Biochemist: How does a small helical binder grip a surface where aromatic and aliphatic side chains lie among lysines, asparagines and exposed backbone? That is the problem posed by this bulb-type lectin domain-containing protein from a teleost fish.

The target sequence is MSRNSLFRCQELRKGDYLVSNNGNFKAIFQGDGNFVIYTWKPVWASDTDKSDAIRLCMQDDCNLVMYNKDGTARWHTNTHQSDCTSCSLYLTDEGVLVVTKDREEIWNSTQNKGMK

The starting minibinder is DLDENMSQEEMLARIMRVRENYGLSEADEQALLNIFFDALLLDVMSPEEQKAAARRFIRGIRAIIARQ

Computed backbone of the complex, before any changes:
């Protein structure tokens, strides 16, 4: 996946990434389990390196969640919502990750690093 | 002295030297950034994919330098 968005019920696996539309930022779900926004240097991270997380899931309840192979949550944005029609994660041209519910922003990476 | 056996660390260091030593055009800076992004992903590649990535790295760096 080489676009800037992850839609409901889609996931990133290790080595998968989002890239901003202007090409200046990449958010990589790394082999070490960390989710990191880069330009020439890291500018944000979930701080989940050395975890056993293998999937980063944009859920249909608008929570963004990392899971290990057994389905145990290791990190999330704590953005569970009721009555979701659409949910997405996207990477802006300013290097910010945004979670939306029904096209409304409910979380962004400048607010916090999520919860373990 | 670009080499297909360069480590990720060596590739990243070379990329930074190119960026620092040349006044790159916007297009060449973007090309170099894409090379940087590919180098970040080496650890999740198979050995065959790593060889292909190293060849792309060498071609990309040489092309940027040649345009300066």
């Amino acid at each position: 996946m080489s676009r800037n968005s992850l839609f409901r019920c889609q996931e990133l696996r290790k080595g998968d990434y989002l890239v901003s539309n202007n090409g200046n930022f990449k958010a990589i779900f790394q082999g070490d389990g960390n989710f990191v926004i880069y330009t020439w240097k890291p500018v944000w991270a979930s701080d989940t390196d050395k975890s056993d997380a293998i999937r980063l899931c944009m859920q249909d309840d608008c929570n963004l969640v990392m899971y290990n192979k057994d389905g145990t949550a290791r990190w999330h944005t704590n953005t569970h919502q009721s009555d979701c029609t659409s949910c997405s994660l996207y990477l802006t041209d300013e290097g910010v990750l945004v979670v939306t519910k029904d096209r409304e922003e409910i979380w962004n990476s400048t607010q916090n690093k999520g919860m373990k | 002295d670009l080499d297909e056996n360069m480590s990720q660390e060596e590739m990243l260091a070379r990329i930074m030297r190119v960026r620092e030593n040349y006044g790159l055009s916007e297009a060449d800076e973007q090309a170099l950034l894409n090379i940087f992004f590919d180098a970040l992903l080496l650890d999740v590649m198979s050995p065959e994919e790593q060889k292909a990535a190293a060849r792309r790295f060498i071609r990309g760096i040489r092309a940027i330098i040649a345009r300066q």

Structural biologist: The complexes are modelled, so every structure and binding outcome here is a prediction rather than a measurement. The binder's second helix lies across target strands bearing Gly15, Tyr17, Lys26, Ile28 and Tyr38, and reaches the loop around Gly23. Both its first and second helices meet the target's Trp40, also in a loop.

Biochemist: Binder Leu33, in the second helix, rests against target Asn24 and Trp40. What does L33I do?

Structural biologist: It is expected to reduce affinity sharply, and no reliable pose emerges. Isoleucine branches next to the backbone, which may suit both the helix and this space poorly.

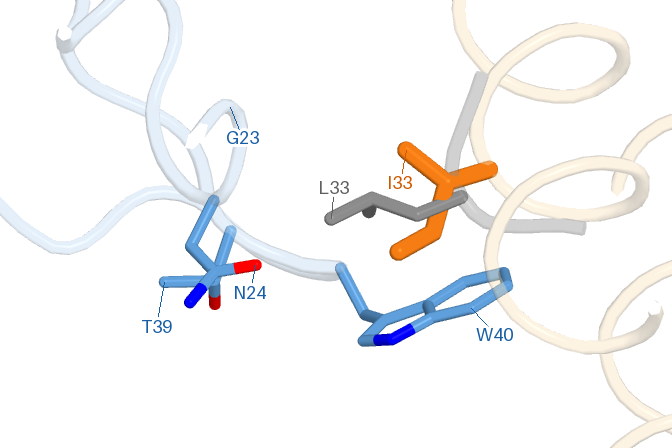
L33I near target Asn24 and Trp40, with the old side chain gray, the new one orange and target residues blue. Here and below, any dashes link polar atoms that lie close in one sampled model; only those that persist from model to model count as bonds in the text.

Biochemist: Further along that helix, Phe37 contacts target Phe25, Lys26 and Tyr38. What about F37M?

Structural biologist: The modelled interaction gets much weaker, with no convincing placement of the binder. Flexible methionine probably cannot reproduce the ring's broad, flat face.

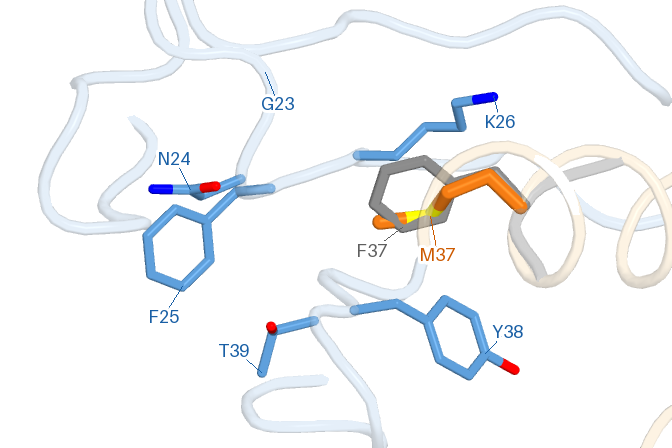
F37M beside target Phe25, Lys26 and Tyr38.

Biochemist: And F37Y, against those same target residues?

Structural biologist: This too is expected to be a far weaker binder, without a dependable pose. The added hydroxyl may lack room or a hydrogen-bond partner.

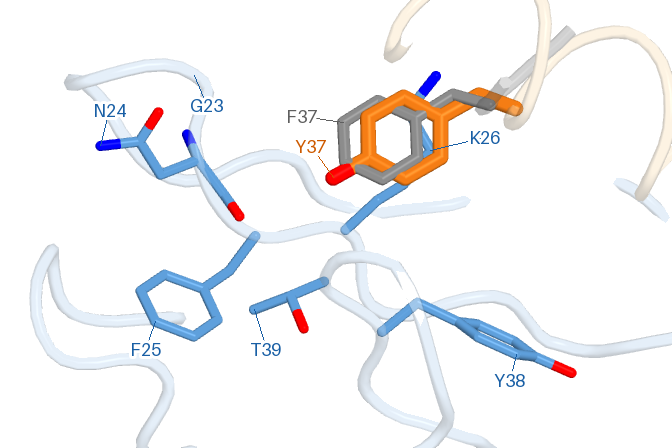
F37Y beside target Phe25, Lys26 and Tyr38.

Biochemist: Leu41, a turn later, lies on target Gly15, Tyr17 and Ile28. How does L41N fare?

Structural biologist: It is expected to enhance affinity, and becomes the running best. Asn41 hydrogen-bonds to the target's Gly15 backbone. Binder Phe37 gains contact with target Asn24 and a backbone hydrogen bond to target Lys26, while binder Phe36 reaches target Tyr38 and binder Leu40 leaves target Ile28. A small amide probably suits the exposed glycine backbone and lets the helix settle differently.

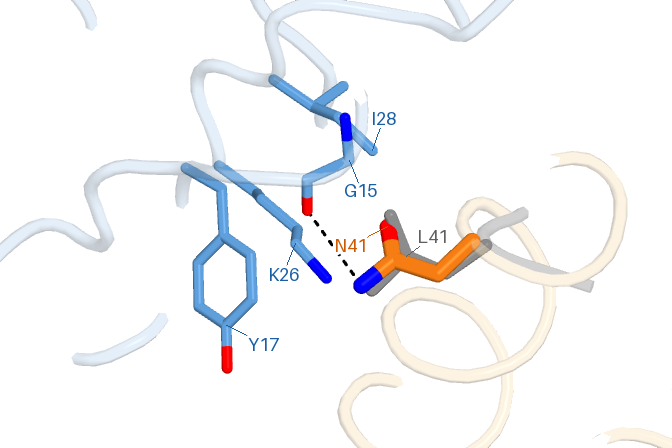
L41N with target Gly15, Tyr17, Lys26 and Ile28.

Biochemist: With Asn41 in place, take Leu32, a second-helix residue leaning on target Trp40. What follows from L32R?

Structural biologist: Expect a much weaker binder. The model cannot place it confidently. Arginine can stack on tryptophan, but this spot may need a compact nonpolar group.

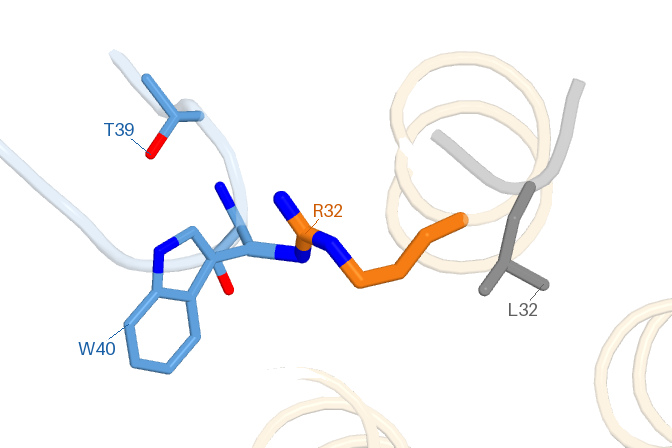
L32R next to target Thr39 and Trp40.

Biochemist: Gln30, early in that helix, hydrogen-bonds to the target's Gly23 backbone. What happens with Q30R?

Structural biologist: The modelled interaction gets stronger, so Arg30 joins Asn41 in the running best. It hydrogen-bonds to the backbone of target Asn22 and Gly23, rests on Gly23, and also bonds to Asn24. Binder Asn41 gains a hydrogen bond to target Lys26. Arginine's reach and multiple donors seem well matched to this loop's oxygen atoms.

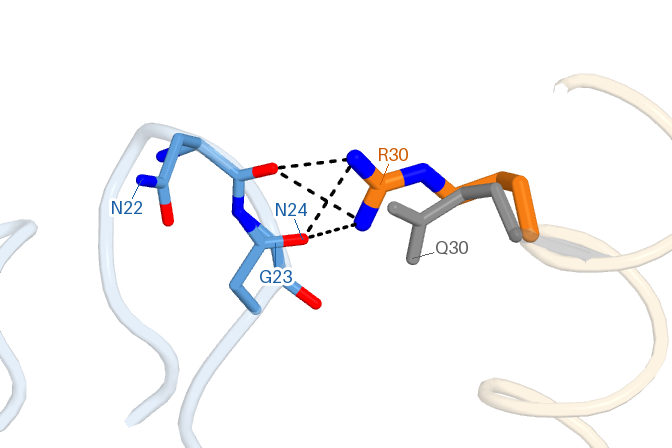
Q30R at the target loop of Asn22, Gly23 and Asn24.

Biochemist: Back at Leu33, still against target Asn24 and Trp40, what does L33Y give?

Structural biologist: A large drop in expected affinity. Tyr33 touches target Lys26, Thr39 and Trp40 and hydrogen-bonds to the backbone of Tyr38 and Thr39. But binder Phe37 moves from target Asn24 and Phe25 toward Tyr17 and Ile28, and binder Phe36 loses target Tyr38. The bulky ring apparently makes its contacts at its neighbours' expense.

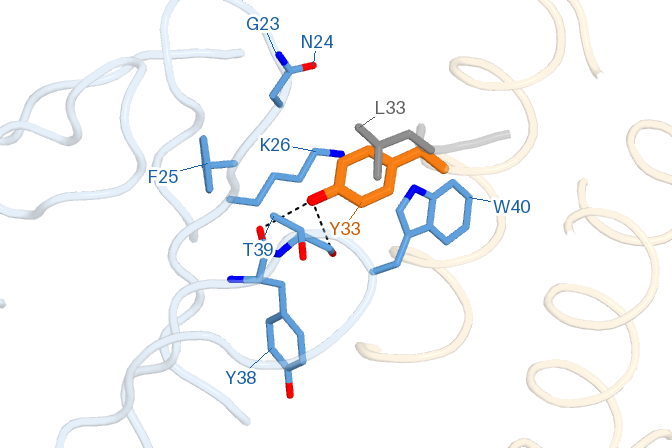
L33Y among target Asn24, Lys26, Tyr38, Thr39 and Trp40.

Biochemist: Phe36, midway along the second helix, touches target Tyr38 and Trp40. And F36H?

Structural biologist: Expected affinity is about unchanged, and the running best keeps phenylalanine. His36 still lies against target Trp40 and hydrogen-bonds to its backbone, but loses Tyr38. Binder Phe37 and Asn41 lose their bonds to target Lys26, while binder Leu40 regains target Ile28. The gains and losses plausibly cancel.

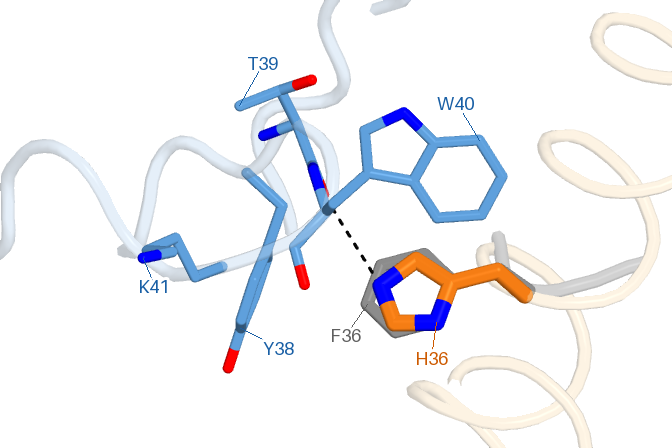
F36H near target Tyr38 and Trp40.

Biochemist: In the first helix, Ile15 only grazes target Trp40. What does I15T change?

Structural biologist: The modelled interaction stays much the same, and the substitution is not kept. Thr15 is similarly marginal, which probably explains the tolerance. Elsewhere, binder Asp43 gains a hydrogen bond to the target's Gly31 backbone, and binder Phe36 loses target Tyr38.

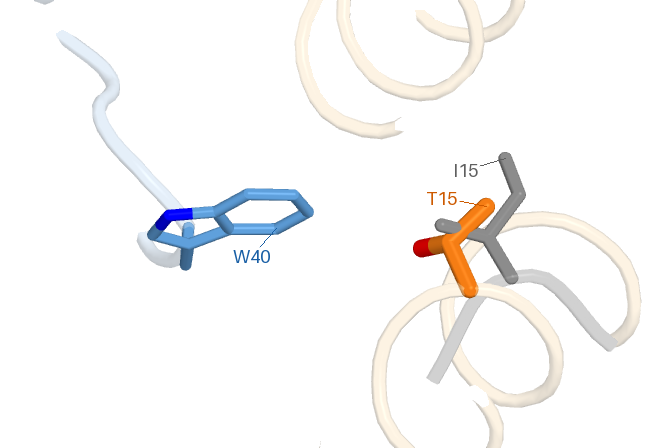
I15T near target Trp40.

Biochemist: Binder Arg30 hydrogen-bonds along the target loop from Asn22 to Asn24. How about R30Y?

Structural biologist: That is expected to be a far weaker binder, and its pose is uncertain. A rigid ring with a lone hydroxyl presumably cannot meet the loop as flexible arginine, or even glutamine, does.

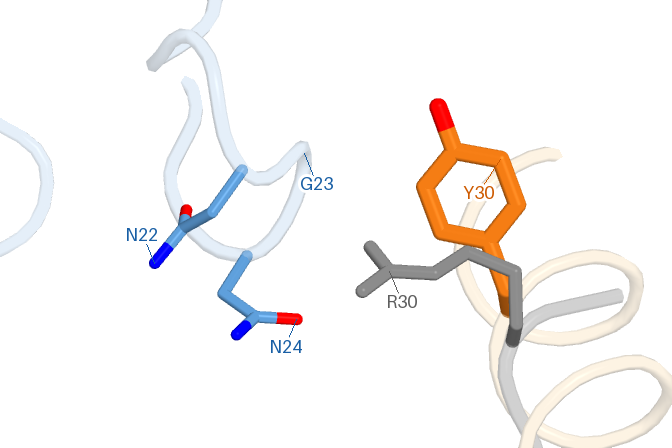
R30Y by target Asn22, Gly23 and Asn24.

Biochemist: What does L32E do where the binder's leucine meets target Trp40?

Structural biologist: It is expected to cut affinity heavily, leaving no trustworthy pose. A carboxylate is costly to strip of water and is likely a poor partner for the indole face.

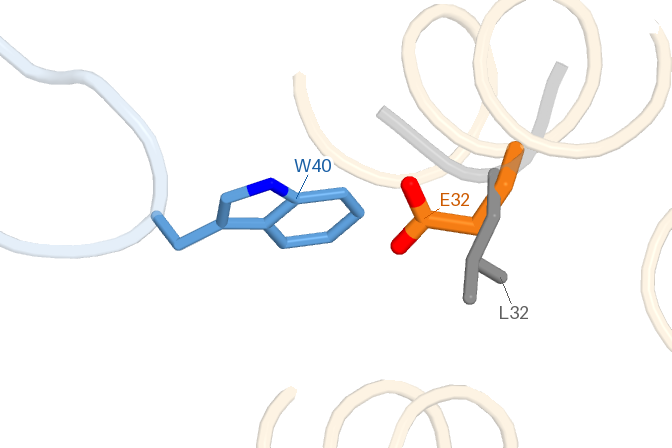
L32E near target Trp40, with the mutant laid onto the earlier design's pose.

Biochemist: Binder Phe37 now touches target Asn24, Phe25, Lys26, Tyr38 and Thr39, and its backbone bonds to Lys26. What about F37I?

Structural biologist: The modelled interaction becomes far weaker. The binder shifts, putting Ile37 on target Tyr17 and Ile28, and binder Arg30 loses its hold on target Asn22 and Gly23. Together with methionine and tyrosine, this suggests that phenylalanine's particular shape keeps the helix in register.

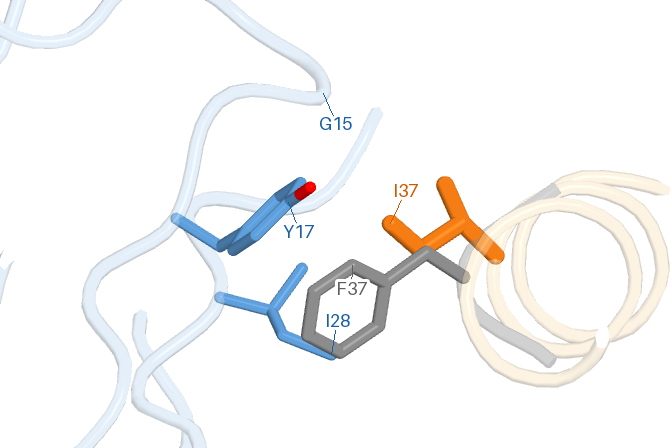
F37I with target Gly15, Tyr17 and Ile28, the old binder laid onto the mutant's pose.

Biochemist: And L32K, again replacing the leucine against target Trp40?

Structural biologist: A much weaker binder is expected, with no settled pose. Both signs of charge fare badly here, pointing to the loss of leucine's nonpolar fit.

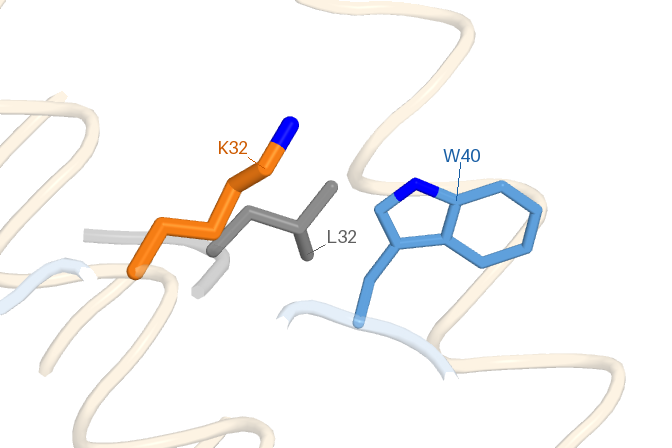
L32K beside target Trp40.

Biochemist: Arg19 reaches target Trp40 from the first helix. What is predicted for R19W?

Structural biologist: The modelled interaction weakens greatly, and the binder's position is unresolved. Arginine can bend alongside the target's ring, whereas a rigid indole may crowd it, though there are no reliable contacts to confirm that.

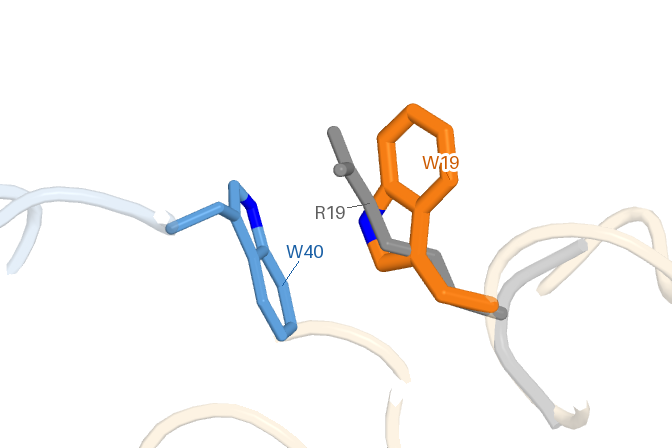
R19W near target Trp40, with the mutant laid onto the earlier design's pose.

Biochemist: Late in the second helix, Val44 sits on target Lys14 and Gly15. What does V44L do?

Structural biologist: It is expected to reduce affinity substantially. Leu44 contacts target Gly31 instead, while binder Asn41 loses its bond to target Lys26 and binder Phe37 loses target Thr39. The longer side chain seems not to fit valine's place.

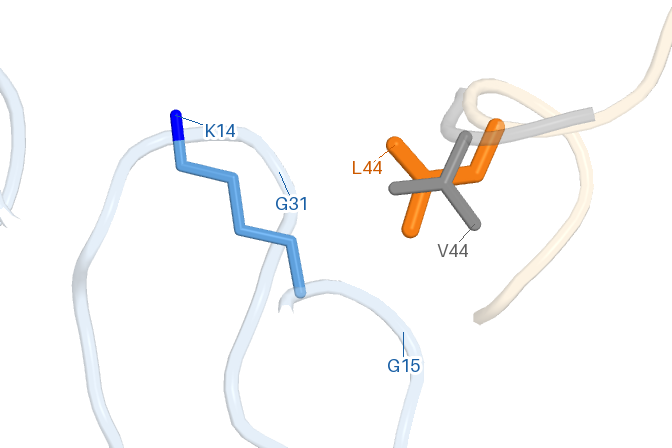
V44L among target Lys14, Gly15 and Gly31.

Biochemist: And V44A, at the same contact with target Lys14 and Gly15?

Structural biologist: Here too the modelled interaction gets much weaker. Ala44 hardly reaches target Lys14, Gly15 or Gly31. Binder Phe36 loses target Tyr38, and binder Phe37 loses target Asn24 and its bond to Lys26. Valine appears to be the size that seats this end of the helix.

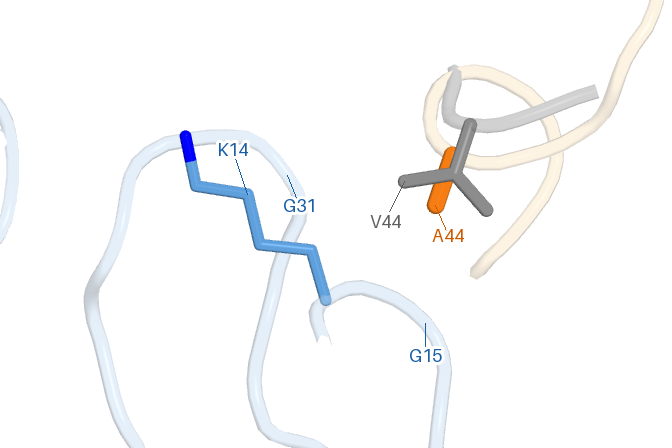
V44A among target Lys14, Gly15 and Gly31.

Biochemist: Returning to binder Phe36, on target Tyr38 and Trp40, how does F36V fare?

Structural biologist: It is expected to bind far more weakly, and yields no credible pose. Since histidine is tolerated, a flat ring probably matters more here than hydrophobicity alone.

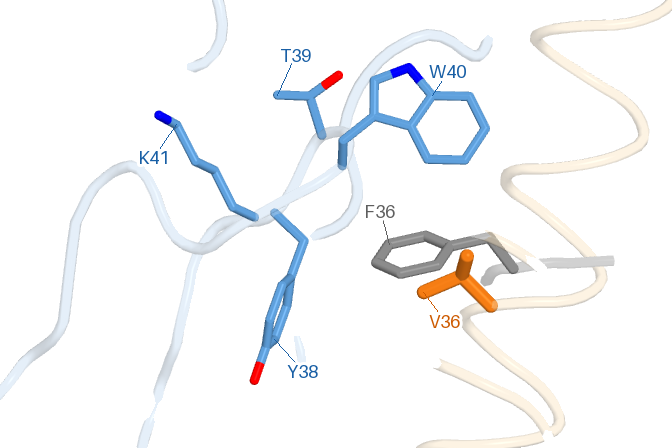
F36V near target Tyr38 and Trp40.

Biochemist: What happens when L32F replaces the leucine on target Trp40?

Structural biologist: Expected affinity falls steeply. Phe32 only brushes the tryptophan, binder Phe36 and Phe37 lose target Tyr38 and Asn24 respectively, and binder Asn41 loses its bond to target Lys26. So the position seems to need leucine's shape as well as its nonpolar character.

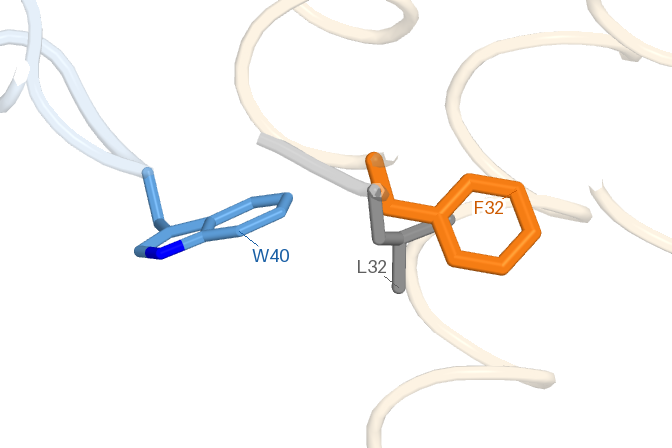
L32F beside target Trp40.

Biochemist: Binder Leu33 lies between target Asn24 and Trp40. What about L33K?

Structural biologist: It is expected to enhance affinity, and is kept. Lys33 retains both contacts, adds target Thr39 and hydrogen-bonds to the Asn24 backbone. Binder Phe37 gives up target Thr39, binder Ile15 closes on target Trp40, and binder Asp43 bonds to the target's Gly31 backbone. Unlike isoleucine or tyrosine, lysine is slender and unbranched, so it can probably lie along the tryptophan while its amine reaches a carbonyl.

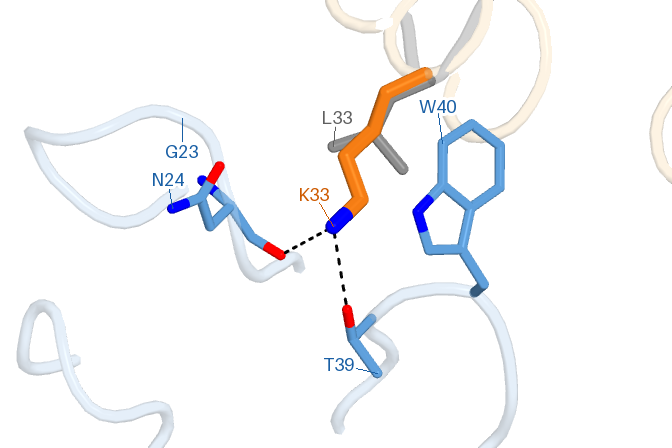
L33K with target Asn24, Thr39 and Trp40.

Biochemist: Which design is best overall?

Structural biologist: The one carrying Q30R+L33K+L41N. It is expected to be a far stronger binder than the starting design, and its interface is modelled with confidence.

Its sequence is DLDENMSQEEMLARIMRVRENYGLSEADERALKNIFFDALNLDVMSPEEQKAAARRFIRGIRAIIARQ

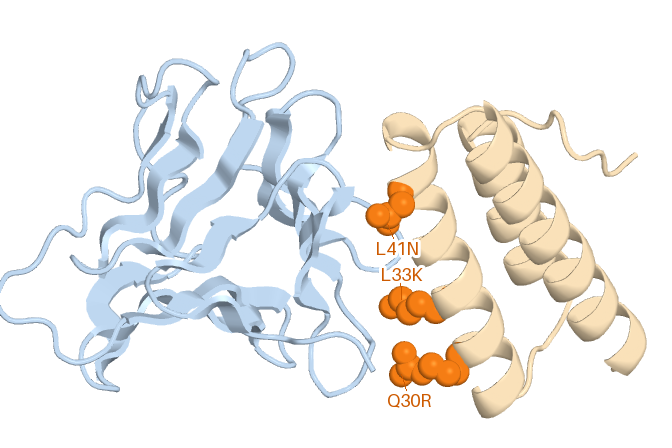
The whole final complex, with the target pale blue, the binder pale orange and side chains that differ from the start as orange spheres.

Biochemist: So what does this target want from a binder?

Structural biologist: The predictions favor closely fitted packing, flanked by hydrogen bonds to exposed target backbone. Target Trp40 is the hub, surrounded by binder Ile15, Met16, Arg19, Glu29, Leu32, Lys33 and Phe36. There the models prefer leucine at binder position 32, a ring at 36 and arginine over tryptophan at 19, while 15 tolerates threonine. Binder Phe37 belongs against target Asn24, Phe25 and Lys26, and binder Val44 against target Lys14 and Gly15.

The predicted gains come from polar donors: binder Arg30 for the target's Asn22 to Asn24 loop, binder Lys33 for the target's Asn24 backbone, and binder Asn41 for target Gly15 and Lys26. On the binder, the predictions argue against charge or an aromatic ring at 32, tyrosine at 30 or 33, branching beside the backbone at 33 or 36, and even conservative changes to Phe37 or Val44.